# Nanobody against a Treponema VapC toxin: notes on one interface

The site on this target is awkward because it mixes opposite characters in a small area. One helical stretch presents lysine and glutamate side chains beside a tyrosine, a second offers a lysine next to small, greasy alanines, and the loops between them expose backbone groups and aspartates. A binder has to cover the oily patches without burying charges unpaired, and it has to avoid setting like charge against like.

The target is a type II toxin-antitoxin system toxin of the VapC family, from Treponema; the sequence may be one domain of it. The binder is a nanobody, a single antibody domain that makes contact mainly through three loops, CDR1, CDR2 and CDR3. All structures and outcomes here were computed, not measured, so each effect on binding is a prediction. Numbering runs sequentially along each chain and does not follow an antibody scheme.

Target sequence: MNIVLDASAAIEMALNMKHASLFKEICANADCIFAPDIYPSEITNVFWKYRNFSSLDTTICEKGIEYCIELIDDFIHTKLLCNKAYKESIKYRHPVYDMFYLIVAQKYNAKLLTRDKKLAKISAEMNIEVISY

Starting nanobody: QVQLQESGGGLVQAGGSLRLSCTYSGQTFLIFSMGWFRQAPGKERETVATIIILRGRTQYADAVKGRFTISRDNAKDTVYLEMNSLKPEDTAVYYCASGFLRYLSSSTANWGQGTQVTVSS

Predicted starting complex, target first:
Amino acid sequence: MNIVLDASAAIEMALNMKHASLFKEICANADCIFAPDIYPSEITNVFWKYRNFSSLDTTICEKGIEYCIELIDDFIHTKLLCNKAYKESIKYRHPVYDMFYLIVAQKYNAKLLTRDKKLAKISAEMNIEVISY
Amino acid sequence: QVQLQESGGGLVQAGGSLRLSCTYSGQTFLIFSMGWFRQAPGKERETVATIIILRGRTQYADAVKGRFTISRDNAKDTVYLEMNSLKPEDTAVYYCASGFLRYLSSSTANWGQGTQVTVSS
């Protein structure tokens, strides 16, 4: 089973939050875990917000970023996906950044792991299997 | 924040077996991978075996393939090295380490204190 992992699910695991064990079990049984190459930037920005707005320790943030990046087996270059991501973003009225995750899921016949309810809904509409808690 | 304790070393005759244990504690959510390393007198520390804790994937040095097995018991927070068909050249201090796979052999990993394995001919 192939998986596309989004930032929300990755952070759930890195910080051992309420649903971390469920996502970890799915990742443990995955053949390959994919993400678009914007994922490291998105992860880094989330931990910057945790440090600046929630006073999370900077060493924990640095290790959390590394953990999230190490979860991914293959980062997919978005350079060749921009036209499709733009068209899907208009069609579904949803930001382009999230469309990269869905396009990668289609390309690799992967299930999407996410905590983002909007992304999960659009995933289902595109016939992409989604695992969300 | 992660603490490692090795055990199971000792003296064994060539052809014999030993099982090393490494118990880890502390902030275990930061543990991505674990490994066994060894250092013989006058030699640099070398990788023996590694395991990704979440996914159970293992890698072995060529010198130990087929003879050594790394495994984990997540219920006991312990990683094992089963060493079979031991040779005198396996004589070394064996260390466990925790960290990210890319940095597991580096000074930034968390290292145990080491356990001596001596294989007599």

In the starting model, the binder's Leu30 and Phe32 (CDR1) lay against the target's Lys63, Tyr67 and Glu70. In CDR2, Leu54 covered Lys24, Arg55 paired with Asp73, and Arg57 reached the backbone of Asp31. In CDR3, Phe100 sat on Glu66 and Tyr67, while Arg102 formed salt bridges with Glu66 and Glu70. Each step below was made on the best design so far.

1. The first step combined F32R + R57H + R102N. Phe32 had packed against the target's Tyr67 and Glu70, Arg57 had hydrogen-bonded to the backbone of Asp31, and Arg102 had bridged Glu66 and Glu70. The combination was predicted to be deleterious, and the starting design remained the best so far. The model gave no trustworthy placement for the new side chains. A likely contributor is the loss of positive charge at 102, since asparagine cannot form salt bridges with the two glutamates, but the three mutations were not separated.

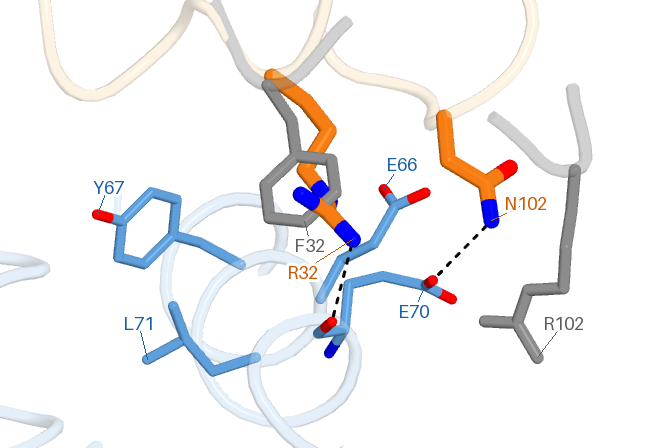
F32R and R102N in close-up, with the old side chains gray, the new ones orange and the target's Glu66, Tyr67, Glu70 and Leu71 blue. These views use one predicted model apiece and draw its polar contacts as dashes; some don't hold up in repeat predictions, and the text doesn't count them.

2. Next came L30T + F32L, both in CDR1. Leu30 had rested on the target's Lys63, and Phe32 on Tyr67 and Glu70. Together these mutations were predicted to be deleterious, and neither was kept. No reliable contacts could be read for the new residues. Threonine is shorter and more polar than leucine, so it probably covered less of the surface at position 30; how much the change at 32 mattered is unknown.

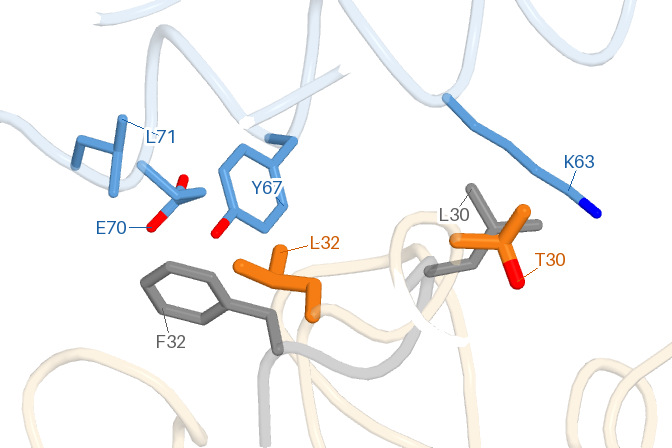
L30T and F32L in close-up, with the target's Lys63, Tyr67, Glu70 and Leu71.

3. This step tested F100D + S105D in CDR3. Phe100 had covered the target's Glu66 and Tyr67, whereas Ser105 had made no lasting contact. The prediction for the pair was deleterious, so the starting design stayed in place. The modelled complex was too uncertain to show where either aspartate would go. At position 100, a negative charge close to Glu66 would probably be repelled.

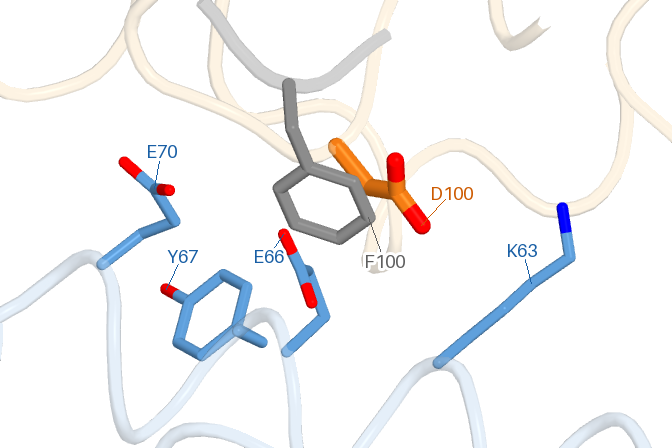
F100D laid onto the earlier design's pose, with the target's Lys63, Glu66, Tyr67 and Glu70.

4. Three neighbouring CDR3 positions changed at once in F100P + L101F + Y103R. Phe100 had packed on the target's Glu66 and Tyr67, Leu101 had no steady partner, and Tyr103 only grazed Glu66. The set was predicted to be deleterious and was dropped. Without a dependable pose, the contacts do not show which of the three was responsible.

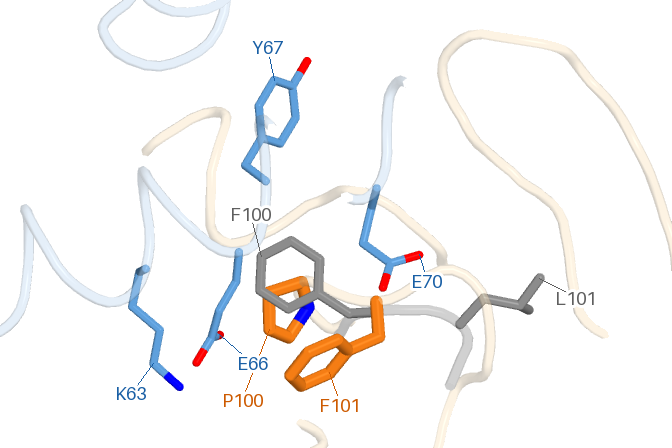
F100P and L101F in close-up, with the target's Lys63, Glu66, Tyr67 and Glu70.

5. L54I + F100L exchanged one hydrophobic residue for another in two loops. Leu54 had covered the target's Lys24, and Phe100 had lain on Glu66 and Tyr67. Here too the outcome was predicted to be deleterious, and the best design so far was unchanged. The new side chains could not be placed with confidence. Isoleucine is as large and as greasy as leucine, so bulk and polarity alone do not explain the result.

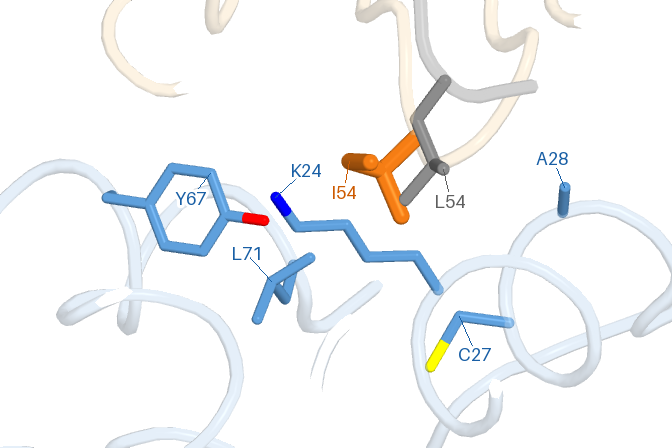
L54I in close-up, with the target's Lys24, Cys27, Ala28, Tyr67 and Leu71.

6. The mutations L54F + R55P + R102N reached both CDR2 and CDR3. Leu54 had packed on the target's Lys24. Arg55 had hydrogen-bonded to the backbone of Ala30, packed on Ile33 and bridged Asp73, and Arg102 had bridged Glu66 and Glu70. As a set they were predicted to be deleterious, and none was carried forward. The model did not settle on an interface. Two arginines had been replaced by uncharged residues, which probably left the acidic groups of the target without partners.

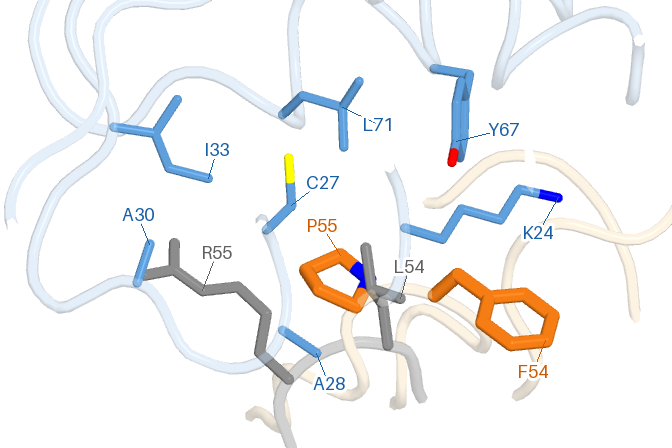
L54F and R55P in close-up, with the target's Lys24, Cys27, Ala28, Ala30, Ile33, Tyr67 and Leu71.

7. L30V + R55G shortened one side chain and removed another. Leu30 had packed on the target's Lys63; Arg55 had held the backbone of Ala30, the side of Ile33 and the charge of Asp73. This pair was predicted to be deleterious, leaving the starting design as the reference. No firm contacts emerged for Val30 or Gly55. Glycine has no side chain with which to pair with Asp73, a plausible part of the loss.

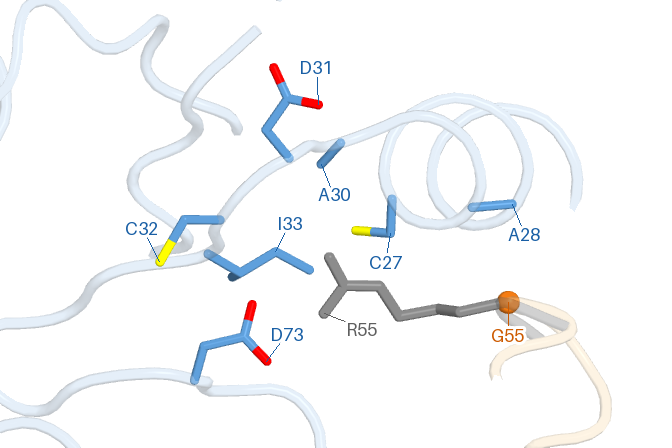
R55G laid onto the earlier design's pose, with the target's Cys27, Ala28, Ala30, Asp31, Cys32, Ile33 and Asp73.

8. F29S + F100N replaced two aromatic residues with small polar ones. Phe29 had only skimmed the target's Ala14, Ile60 and Tyr67, while Phe100 had packed on Glu66 and Tyr67. The pair was predicted to be beneficial, and both mutations entered the best design so far. Asn100 now packed on Glu70 and hydrogen-bonded to it, Leu30 gained Ala14, and the binder's Thr108 hydrogen-bonded to Glu66, although Arg102 lost its salt bridge with Glu66. Asparagine's polar side chain probably suited the charged surroundings better than phenylalanine did; Ser29 itself still made only light contact.

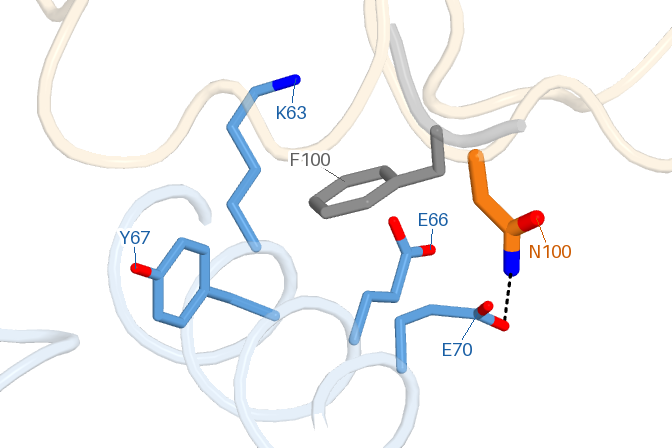
F100N in close-up, with the target's Lys63, Glu66, Tyr67 and Glu70.

9. L30M + L101G followed. Leu30 now packed on the target's Ala14, Ile60, Lys63 and Tyr67, and Leu101 touched nothing steadily. This step was predicted to be strongly beneficial, and both mutations were kept. Met30 stayed on Ala14, Lys63 and Tyr67, and Gly101 lightly met Glu66 and Glu70. The larger change was at Ser29: its side chain hydrogen-bonded to the backbone of Ala14, it packed on Asn16, and its own backbone hydrogen-bonded to Lys24. Arg57 lost the Asp31 backbone, and Asn100 lost Glu70. The gains at Ser29 may account for part of the benefit, but the contacts do not divide the credit between the two mutations.

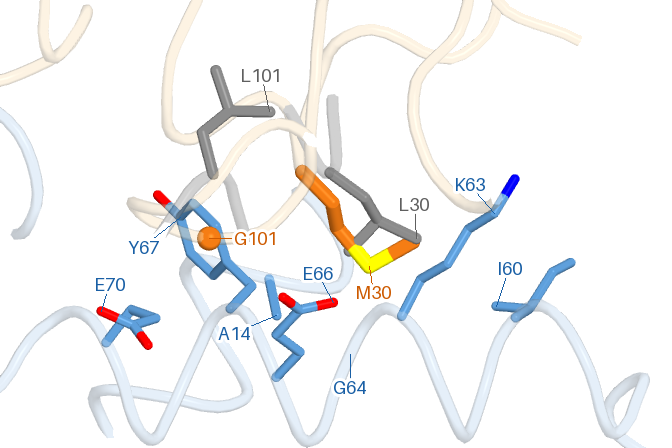
L30M and L101G in close-up, with the target's Ala14, Ile60, Lys63, Gly64, Glu66, Tyr67 and Glu70.

10. F32R + S105D placed a positive charge in CDR1 and a negative one in CDR3. Phe32 had packed on the target's Tyr67, Glu70 and Leu71; Ser105 had no steady contact. The combination was predicted to be strongly deleterious, and the design from step 9 remained the best so far. Neither new residue had a reliable position, so the contacts cannot say which mutation did the harm.

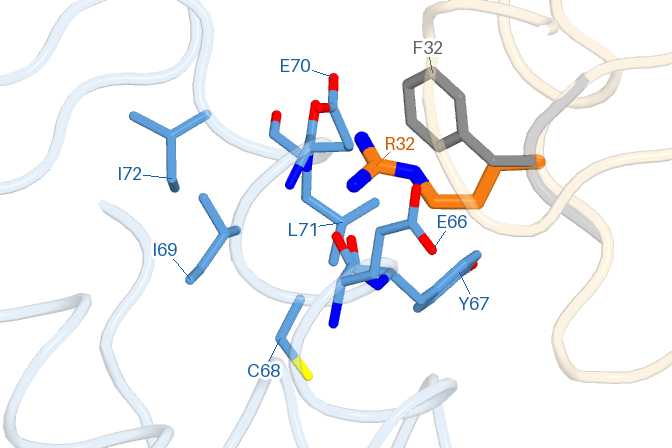
F32R laid onto the earlier design's pose, with the target's Glu66, Tyr67, Cys68, Ile69, Glu70, Leu71 and Ile72.

11. In I31V + R55V + N100I, all three new residues were hydrophobic. Ile31 had barely met the target's Tyr67. Arg55 had hydrogen-bonded to the backbone of Ala30 and Asp31, packed on Ile33 and bridged Asp73, and Asn100 had packed on Lys63 and Glu66. A strongly deleterious effect was predicted, and all three were discarded. The modelled interface was not dependable enough to give new contacts. Valine at 55 cannot pair with Asp73, which probably contributed.

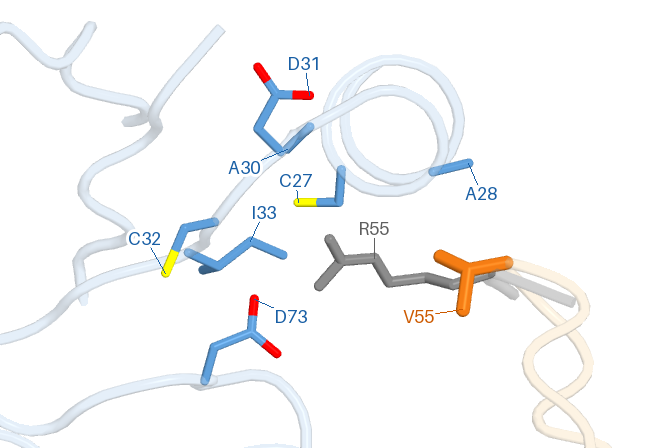
R55V laid onto the earlier design's pose, with the target's Cys27, Ala28, Ala30, Asp31, Cys32, Ile33 and Asp73.

12. F32R + N110E again put arginine at 32, this time with a glutamate in CDR3. Phe32 had packed on the target's Tyr67, Glu70 and Leu71, and Asn110 had no lasting partner. The two together were predicted to be strongly deleterious, so the best design so far did not change. Since the computation left the binding arrangement unclear, the contacts offer no explanation.

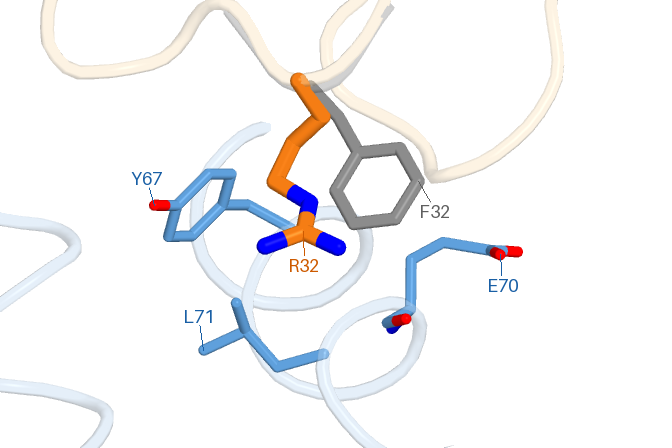
F32R laid onto the earlier design's pose, with the target's Tyr67, Glu70 and Leu71.

13. S29F + M30L + N100F put the starting residues back at three positions while keeping Gly101. Ser29 had held the backbone of Ala14, Asn16 and Lys24; Met30 had packed on Ala14, Lys63 and Tyr67; Asn100 had packed on Lys63 and Glu66. The reversal was predicted to be strongly deleterious and was not adopted. Phe29 kept only Asn16, Leu30 exchanged Ala14 for Ile60, and Phe100 kept only Lys63, although Arg57 regained the Asp31 backbone. Phenylalanine has no hydroxyl group to replace serine's side-chain hydrogen bond, a likely part of the cost. The result also suggests that L101G alone did not carry the earlier gains.

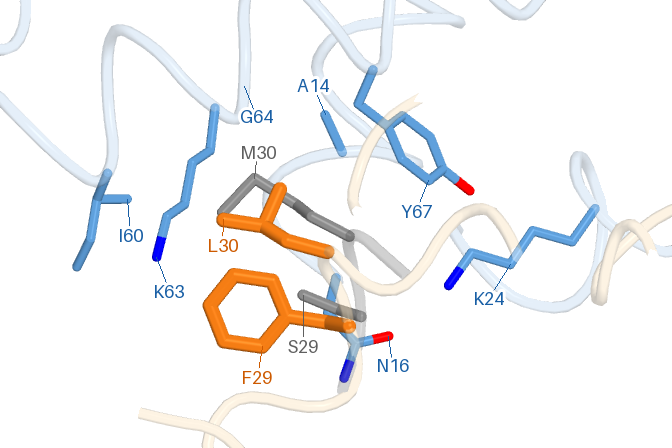
S29F and M30L in close-up, with the target's Ala14, Asn16, Lys24, Ile60, Lys63, Gly64 and Tyr67.

14. F32N + G101S introduced two small polar residues. Phe32 had packed on the target's Tyr67, Glu70 and Leu71, while Gly101 had lightly touched Glu66 and Glu70. Their joint effect was predicted to be strongly deleterious, and neither was retained. Asn32 packed only on Tyr67. Ser101 packed more firmly on Glu66 and Glu70, and Met30 gained Gly64. Asparagine is smaller than phenylalanine and probably covered too little here, since the added contacts elsewhere did not rescue the prediction.

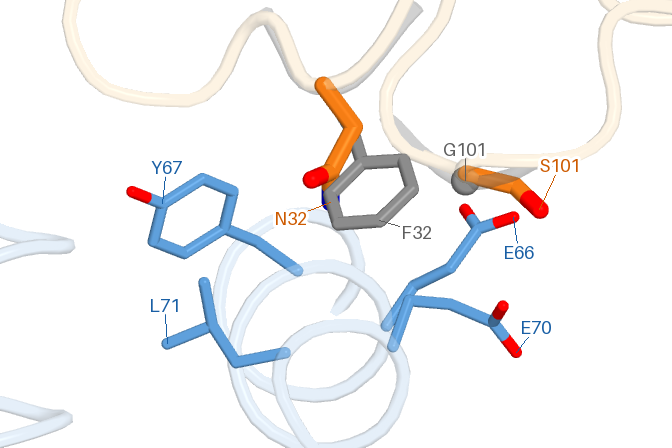
F32N and G101S in close-up, with the target's Glu66, Tyr67, Glu70 and Leu71.

15. S29D + R55N changed two residues with well-defined roles. Ser29 had bonded to the backbone of Ala14 and, through its own backbone, to Lys24, as well as packing on Asn16. Arg55 had held the backbone of Ala30 and Asp31, Ile33 and Asp73. The outcome was predicted to be strongly deleterious, and the best design so far stood. No convincing pose showed either replacement at work. Asn55 is polar but uncharged, so it could not restore the salt bridge with Asp73; the share due to Asp29 is unknown.

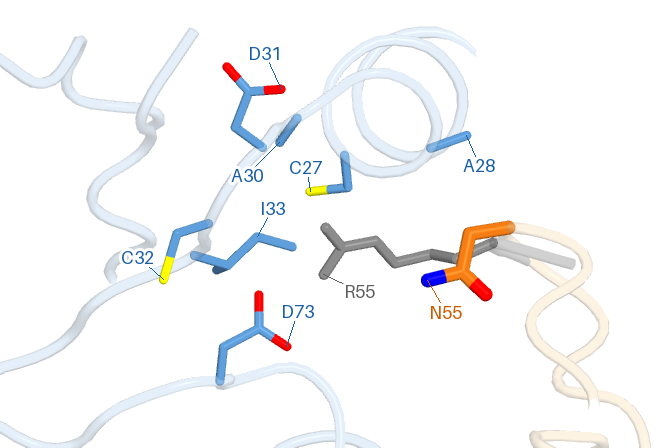
R55N laid onto the earlier design's pose, with the target's Cys27, Ala28, Ala30, Asp31, Cys32, Ile33 and Asp73.

16. F32R + I52D + N110E repeated the pair from step 12 and added an aspartate in CDR2. Phe32 had packed on the target's Tyr67, Glu70 and Leu71; neither Ile52 nor Asn110 had a steady contact. This set was predicted to be beneficial, and all three mutations were carried forward. Arg32 packed on Tyr67 and hydrogen-bonded to the backbone of Glu70, Glu110 formed a salt bridge with Lys63, and the binder's Gln27 packed on Ile60. Arg55 shifted from the Asp31 backbone and Ile33 to Ala28. Comparison with step 12 isolates I52D as the difference between loss and gain, yet Asp52 touched nothing steadily, so the contacts do not explain its role.

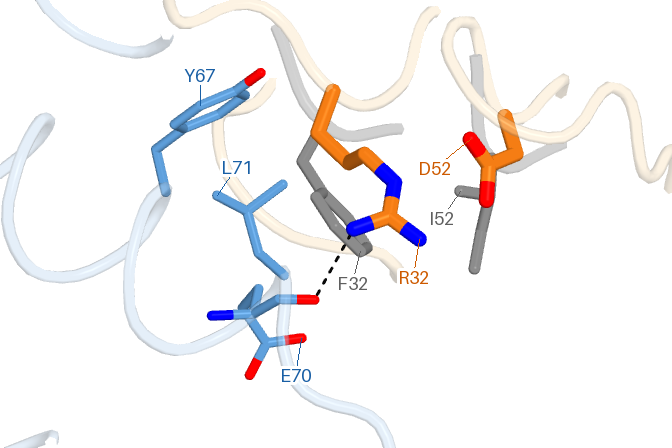
F32R and I52D in close-up, with the target's Tyr67, Glu70 and Leu71.

17. M30L + N100Y + E110N changed one CDR1 and two CDR3 positions. Met30 had packed on the target's Ala14, Lys63, Gly64 and Tyr67, Asn100 on Lys63 and Glu66, and Glu110 had bridged Lys63. Together they were predicted to be strongly deleterious, and the design from step 16 was kept. Leu30 retained all of Met30's contacts, but Tyr100 lost Glu66 and Asn110 had no steady partner. Ser29 also lost its backbone bond to Lys24, and Arg32 its packing on Tyr67. Asparagine's lack of charge removed the pairing with Lys63, a probable contributor.

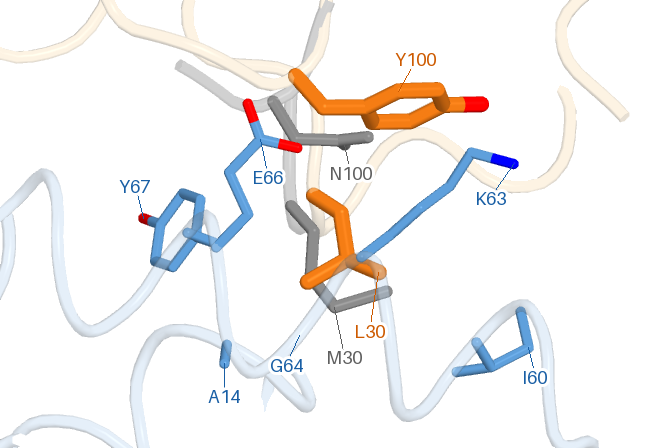
M30L and N100Y in close-up, with the target's Ala14, Ile60, Lys63, Gly64, Glu66 and Tyr67.

The best design overall was the one from step 16, predicted to bind far better than the start. It carried F29S + L30M + F32R + I52D + F100N + L101G + N110E.

Final nanobody: QVQLQESGGGLVQAGGSLRLSCTYSGQTSMIRSMGWFRQAPGKERETVATIDILRGRTQYADAVKGRFTISRDNAKDTVYLEMNSLKPEDTAVYYCASGNGRYLSSSTAEWGQGTQVTVSS

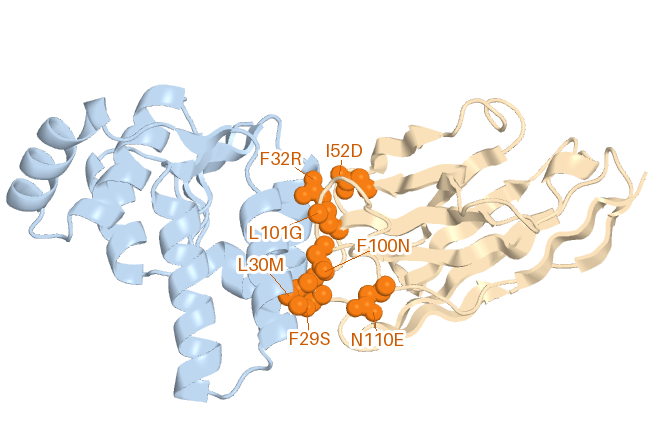
The whole final complex, with the target pale blue, the binder pale orange and the side chains that differ from the start shown as orange spheres.

Taken together, the predictions favor a binder that matches the target's charges and reserves hydrophobic bulk for a few places. Position 55 gives the most consistent lesson. Arginine there paired with the target's Asp73 and held nearby loop backbone, while proline, glycine, valine and asparagine all appeared in losing combinations. Arg102 also looks worth keeping: in the final model it bridged Asp73 and hydrogen-bonded to the backbone of Glu70 and Ile72, and both steps that replaced it with asparagine lost.

In CDR1, a small polar serine at 29 is favored, close to Ala14, Asn16 and Lys24. Position 30 seems to want a long hydrophobic side chain over Ala14, Lys63 and Tyr67; methionine was in the best design, and the shorter threonine and valine were in losing sets. Position 32 depends on its surroundings. Arginine succeeded only alongside Asp52 and Glu110, so copying F32R alone would be risky.

In CDR3, asparagine is favored at 100, beside Lys63 and Glu66. The hydrophobic and aromatic alternatives lost in company with other mutations, as did aspartate, which would face a glutamate. Glycine at 101 and glutamate at 110, opposite Lys63, belong to the favored set, though neither was tested alone. Leu54, over Lys24 and Ala28, is best left as it is until its replacements are tried singly. The main things to avoid are removing the arginines that answer the target's acidic groups, adding negative charge beside its glutamates, and assuming that a mutation which worked in one combination will work in another.